Target: addiction module antidote protein, HigA family, from Bacteria.

Target sequence: MNEMKTVSTLISPIHPGEILSEDFLEAMGISQNRLAKDIHVPEMLIKKIVRGKKPISDDIALRLGRYFGMSPEFWTGLQIHYDLAVAEDEFDQNIRPVAA

Starting binder, a 64-residue minibinder: PSLSEPFRRIFRKVNRRVREENGEPEVEIDTVEEFVRIVREEGVPASGRAPAQYFSGFKLSDLN

Every structure described here, and every verdict on binding, came out of a computer model; nothing was measured.

## Trial 1: A46R, F58A, D62E

The first candidate carried three loop changes: A46R, F58A and D62E. As far as binding the target goes, the set was predicted to be detrimental. The model had not settled on a trustworthy placement for the starting design, and it found none for this candidate, so there were no contacts to compare. A46R added bulk and positive charge, F58A removed an aromatic ring, and D62E kept the negative charge on a longer side chain. Which of them mattered could not be told. The starting design remained the best so far.

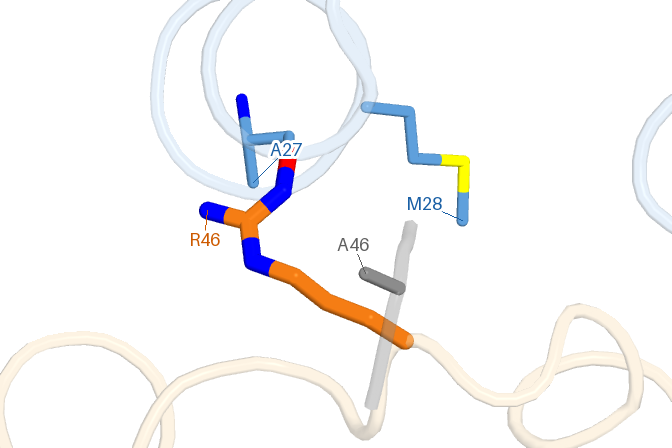
Close-up of A46R, with the old side chain in gray, the new one in orange and target residues A27 and M28 in blue; the old binder is laid onto the new pose. Dashes in these pictures mark polar contacts in a single prediction; the text counts only contacts that most of the models share.

## Trial 2: R9Q, K13E, Y54L

This candidate changed two residues of the binder's first helix, R9Q and K13E, and one of its third, Y54L. The predicted outcome for engagement of the target was a loss. Again neither design had a reliable placement. R9Q removed a positive charge, K13E reversed one, and Y54L gave up a ring and its hydroxyl. The target has acidic residues at E18, E22 and D23, so reversing a charge on the binder may have been costly, but the three changes were not separated. The starting design was kept.

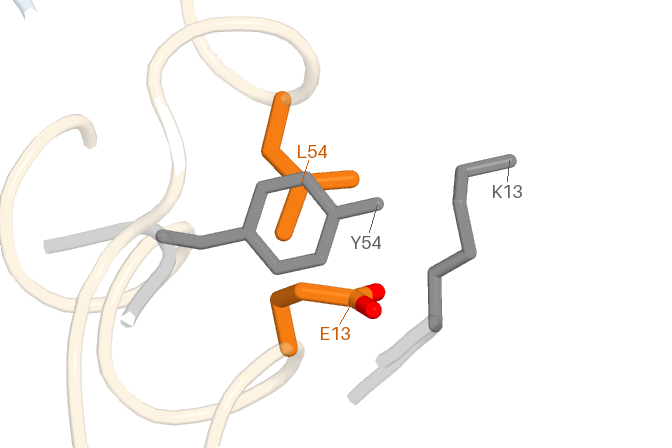
Close-up of Y54L and K13E, with the old binder laid onto the new pose; no target residue is close enough to be drawn.

## Trial 3: F7H

One change was made in the first helix, F7H. Its predicted effect on binding was detrimental. Histidine is still aromatic but smaller and much more polar than phenylalanine, and a loss of greasy surface is a plausible reason for the result. Without a dependable placement for either design, no contact could confirm it. F7 stayed, and the starting design was still the best so far.

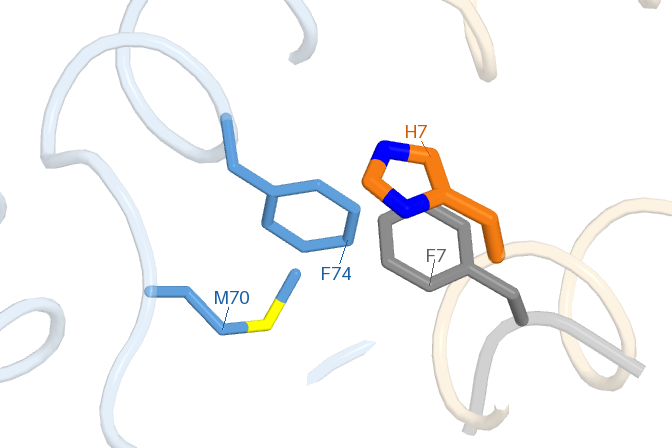
Close-up of F7H, with target residues M70 and F74.

## Trial 4: K13I, Q53R, F58N

K13I fell in the first helix, Q53R in the third and F58N in a loop. By the model's reckoning, this candidate was a weaker binder than the best design so far. K13I exchanged a positive charge for a greasy side chain, Q53R added a positive charge, and F58N put a small polar group where a ring had been. The placement was uncertain before and after, so the loss could not be assigned to any one of them. None was carried forward.

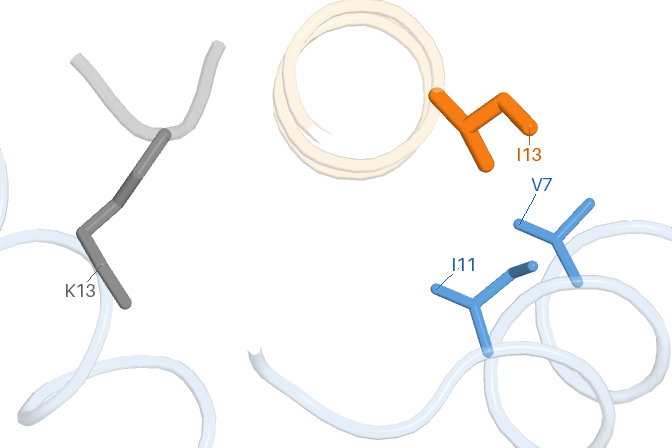
Close-up of K13I, with target residues V7 and I11; the old binder is laid onto the new pose.

## Trial 5: I10T, R17Y, G48F

Two changes sat in the first helix, I10T and R17Y, and one in a loop, G48F. With all three in place, the predicted affinity of the binder for the target fell. I10T made a greasy position smaller and more polar, R17Y replaced a positive charge with a ring, and G48F put a large ring in place of glycine. No trustworthy contacts existed on either side of the comparison, so the cause stayed open. The starting design was retained.

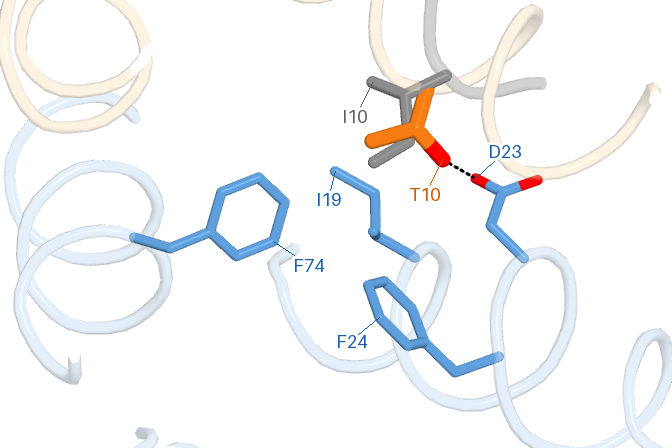
Close-up of I10T, with target residues I19, D23, F24 and F74.

## Trial 6: R17A

R17A shortened a single side chain in the first helix. As far as binding the target goes, the change was predicted to be detrimental. Alanine has neither the charge of arginine nor its long carbon chain, and losing that reach probably hurt, although the model still offered no firm placement to check this against. R17 stayed in the best design so far.

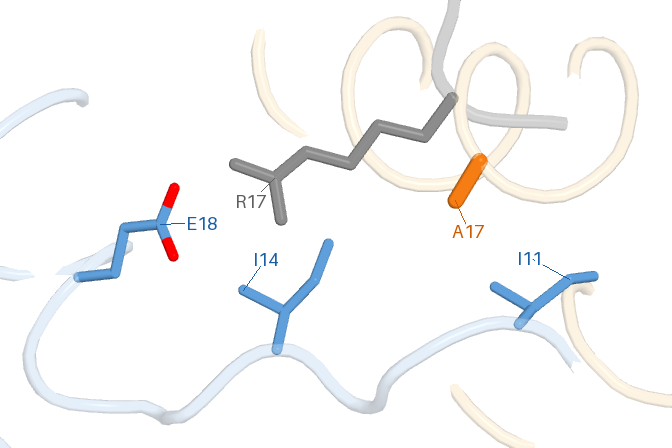
Close-up of R17A, with target residues I11, I14 and E18.

## Trial 7: P6I, V18Y, E42N

This candidate combined P6I and V18Y in the first helix with E42N in the second. The predicted outcome for engagement of the target was an improvement, and for the first time the model gave a confident placement. In it, I6 lay against the target's F24 and M28, and Y18 against L10 and I11, while N42 had no lasting contact. The two new greasy contacts suit a nonpolar patch and may have helped, but the changes were not tested apart. All three were carried forward.

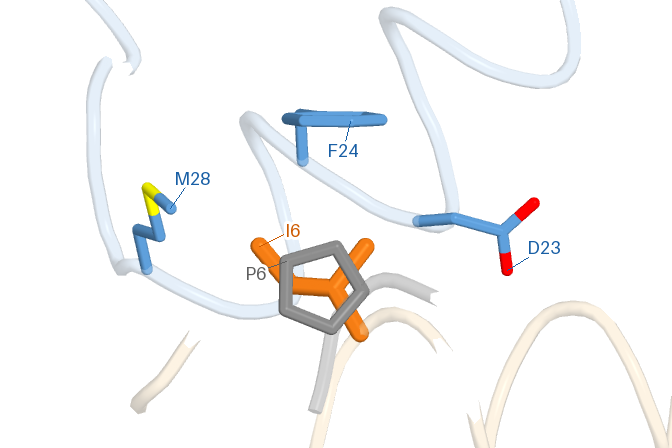
Close-up of P6I, with target residues D23, F24 and M28.

## Trial 8: F7L

F7L was made alone, on the new best design. Its predicted effect on binding was strongly detrimental, and the confident placement disappeared. F7 had shown no steady contact with the target in that design, so the contacts did not explain so large a drop. Leucine is greasy too, which suggests that the aromatic ring itself was needed. F7 was kept.

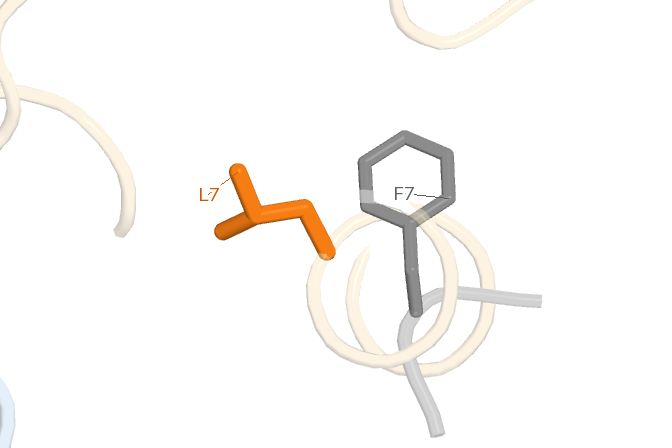
Close-up of F7L; no target residue is close enough to be drawn.

## Trial 9: E21M, P51G, G57H

The next candidate had E21M in the first helix, P51G in the third and G57H in a loop. By the model's reckoning, it was a far weaker binder than the best design so far, and its placement was no longer reliable. Before the change, E21 had rested against the target's I11 and S12 and hydrogen-bonded to both the side chain and the backbone of S12. P51 had touched I11, and G57 had made only slight contact with M70 and F74. Methionine cannot replace the hydrogen bonds of a carboxylate, a likely part of the loss, though P51G and G57H came with it. Nothing was carried forward.

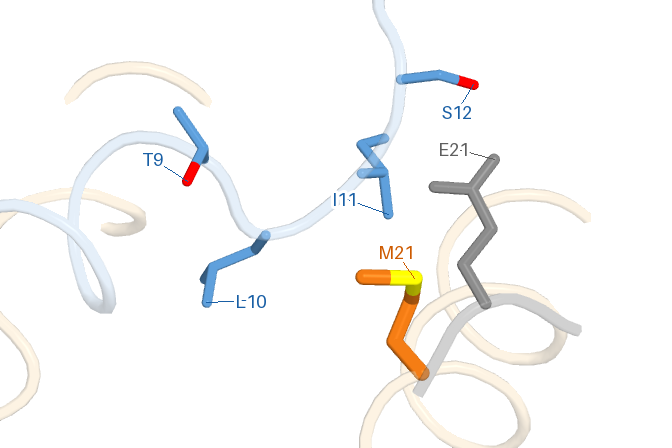
Close-up of E21M, with target residues T9, L10, I11 and S12; the variant is laid onto the earlier design's pose.

## Trial 10: R8F, A50P, F58L

R8F was in the first helix, A50P in the third and F58L in a loop. With these changes, the predicted affinity of the binder for the target rose. Position 8 had no steady target contact before or after. P50 gained contact with L10 and I11, where A50 had none. F58 had covered M70 and F74; L58 did not, but F7 now did, and I6 added D23. In exchange, R9 left A27, K13 left I14, and R17 lost a hydrogen bond to the backbone of S12. The shift of F7 onto M70 and F74 may have contributed, but no single change could be credited. All three joined the best design so far.

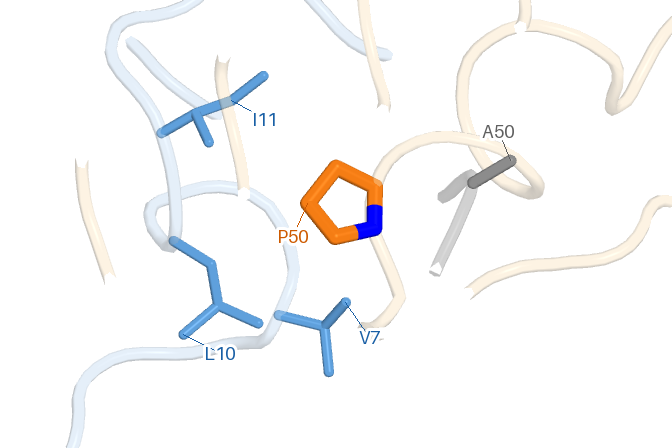
Close-up of A50P, with target residues V7, L10 and I11; the old binder is laid onto the new pose.

## Trial 11: Y18V

Y18V returned this first-helix position to its starting residue. As far as binding the target goes, the change was predicted to be beneficial. Y18 had touched L10 and I11; V18 kept only I11, and a salt bridge between the binder's R9 and the target's D23 was lost as well. Fewer contacts with a better result is something the contacts did not explain. V18 was carried forward.

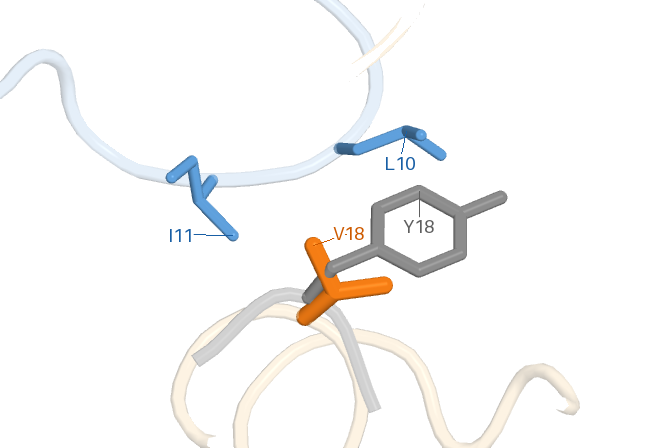
Close-up of Y18V, with target residues L10 and I11.

## Trial 12: S47L

S47L was a single loop change, from a small polar side chain to a larger greasy one. The predicted outcome for engagement of the target was an improvement. Neither S47 nor L47 had a steady contact with the target. Elsewhere K13 regained I14, while R49 lost L10, Y54 lost I11, and K59 no longer rested against E73. That balance did not account for the gain, which was left unexplained. L47 was carried forward.

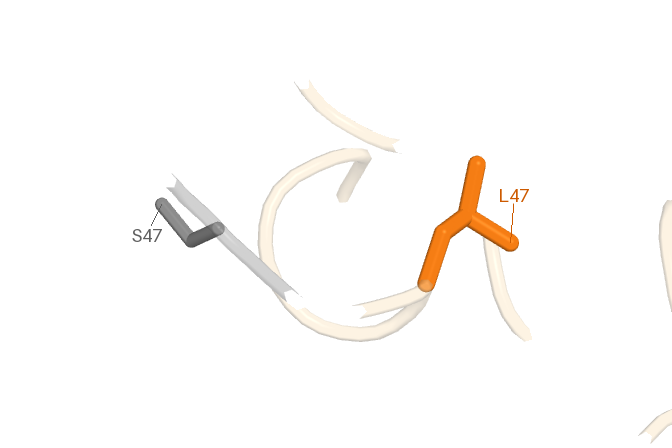
Close-up of S47L, with the old binder laid onto the new pose; no target residue is close enough to be drawn.

## Trial 13: I10W, R17Y, K59R

I10W and R17Y changed the first helix, and K59R a loop. The predicted effect of the three on binding was detrimental. W10 kept I19 and D23 and added I14. Y17 still covered I11 and I14 but lost the salt bridge R17 had made with E18. R59 matched K59, touching S71 and pairing with E73. Around them, P1 left M28, K13 left I14, and I6 moved from D23 to M28. The bulkier W10 may have disturbed its neighbors, but R17Y was not ruled out. The best design so far was unchanged.

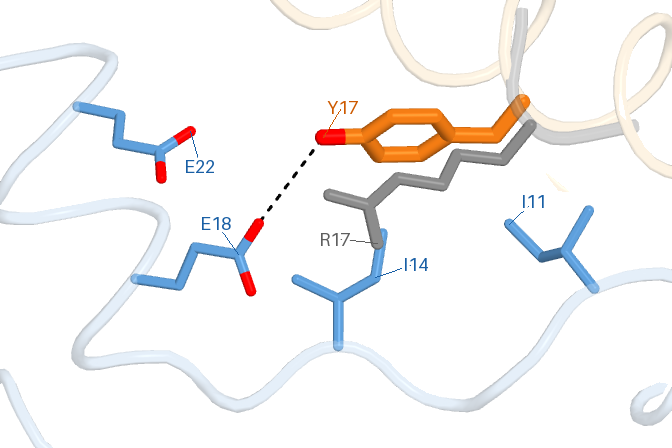
Close-up of R17Y, with target residues I11, I14, E18 and E22.

## Trial 14: I6P, V18Y, P50A

This candidate carried I6P and V18Y in the first helix and P50A in the third. By the model's reckoning, it was about as good a binder as the best design so far. P6 kept F24 but lost D23, Y18 kept I11, and A50 lost its contact with I11. P1 also left A27 and M28. Against that, I10 reached F74, and R17 gained contact with S12 and a hydrogen bond to the backbone of P13. These gains may have offset the losses. The changes were not adopted.

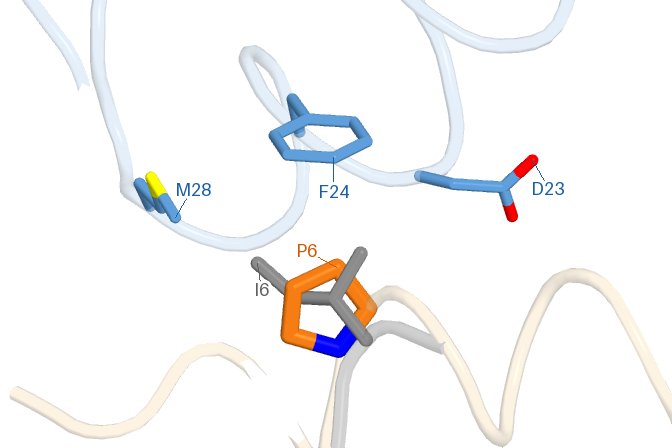
Close-up of I6P, with target residues D23, F24 and M28.

## Trial 15: L3V, F7L, K13I

All three changes, L3V, F7L and K13I, lay in the first helix. With them, the predicted affinity of the binder for the target fell sharply. V3 still covered M70, and L7 still covered M70 and F74. K13 had rested on I14 and formed salt bridges with E18, E22 and D23; I13 made only slight contact with D23. An uncharged side chain cannot pair with those acids, a probable cost. Still, F7L alone had already brought a large predicted loss in an earlier design, so K13I could not take all the blame. The best design so far stood.

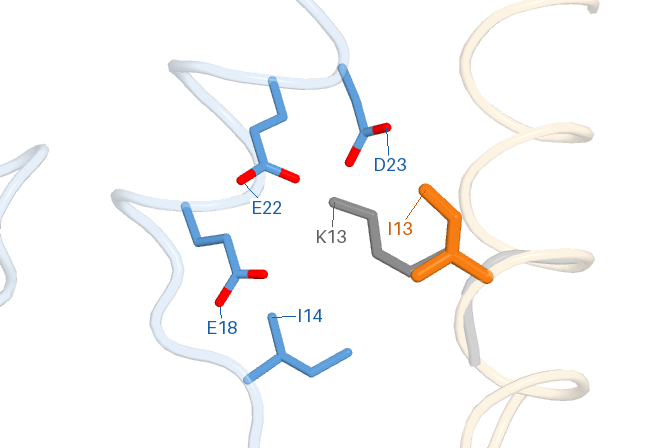
Close-up of K13I, with target residues I14, E18, E22 and D23.

## Trial 16: V18Y, P50V, Q53S

V18Y was in the first helix, with P50V and Q53S in the third. As far as binding the target goes, the combination was predicted to be roughly neutral. Y18 and V50 each covered L10 as well as I11, where V18 and P50 had touched I11 alone, and S53 kept the contact with H81. R17 and E21 gained S12, Y54 gained I11, and K59 lost S71. The extra contacts brought no clear predicted benefit, for reasons they did not reveal. The changes were not carried forward.

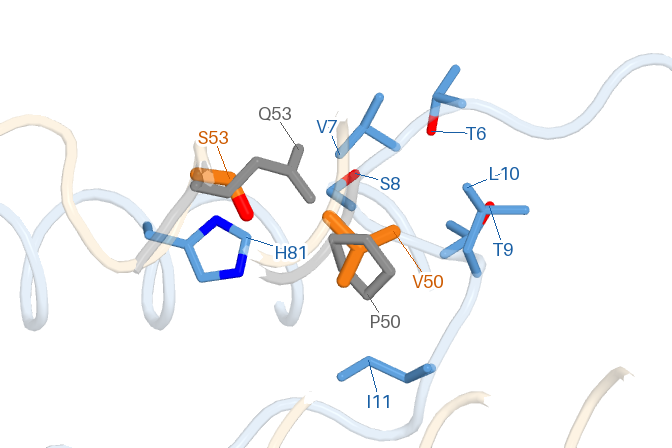
Close-up of P50V and Q53S, with target residues including L10, I11 and H81.

## Trial 17: R17M

R17M was a single change in the first helix. The predicted outcome for engagement of the target was essentially no change. M17 lost the salt bridge with E18 but still covered I11 and I14. K59 rested against E73 again, while K13 lost both I14 and its salt bridge with E18, and E21 lost I11. Methionine's long greasy chain probably made up for much of the missing charge. R17 was kept.

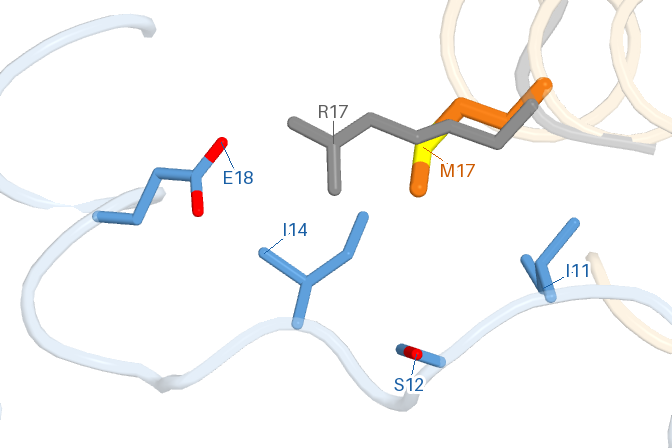
Close-up of R17M, with target residues I11, S12, I14 and E18.

## The best design

The best design overall was the one reached with S47L in trial 12. It differed from the start by P6I, R8F, E42N, S47L, A50P and F58L, with V18 back as it began. It was predicted to bind far better than the starting design.

Final binder: PSLSEIFFRIFRKVNRRVREENGEPEVEIDTVEEFVRIVRENGVPALGRPPAQYFSGLKLSDLN

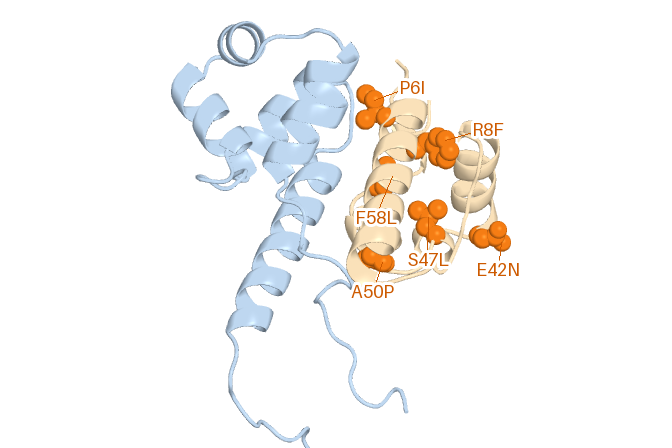
The whole final complex, with the target in pale blue, the binder in pale orange and the side chains that differ from the start as orange spheres.

## What this target wants from a binder

The predictions favored a first helix that is greasy where it meets the target's nonpolar surface and charged where it meets its acids. F7, against M70 and F74, was the clearest requirement: histidine and leucine were each predicted to be worse when tried alone. Nearby, L3 covered M70, I6 met D23 and F24, and I10 met I19 and D23. Both replacements at I10, threonine and tryptophan, came in losing sets, so isoleucine looked the safer choice.

K13 faced E18, E22 and D23, and a positive charge suited it; every set that removed that charge was predicted to lose, though never in isolation. R17 needed length more than charge: methionine held level, while alanine did not. E21 suited S12 through its hydrogen bonds, but its only replacement was tested alongside others.

Some positions were forgiving. V18 covered I11, and tyrosine there was worse in one direct comparison yet tolerated in two later sets. P50 could become alanine or valine within sets that held level. Y54, which reached I14, L78 and H81, D62, which hydrogen-bonded to S71, and K59, which paired with E73, completed the modelled interface and seem worth keeping.

The predictions advised against altering F7, shortening R17 to alanine, or putting a negative or greasy side chain at position 13. They also warned against judging a change by its contacts alone, since S47L helped without touching the target.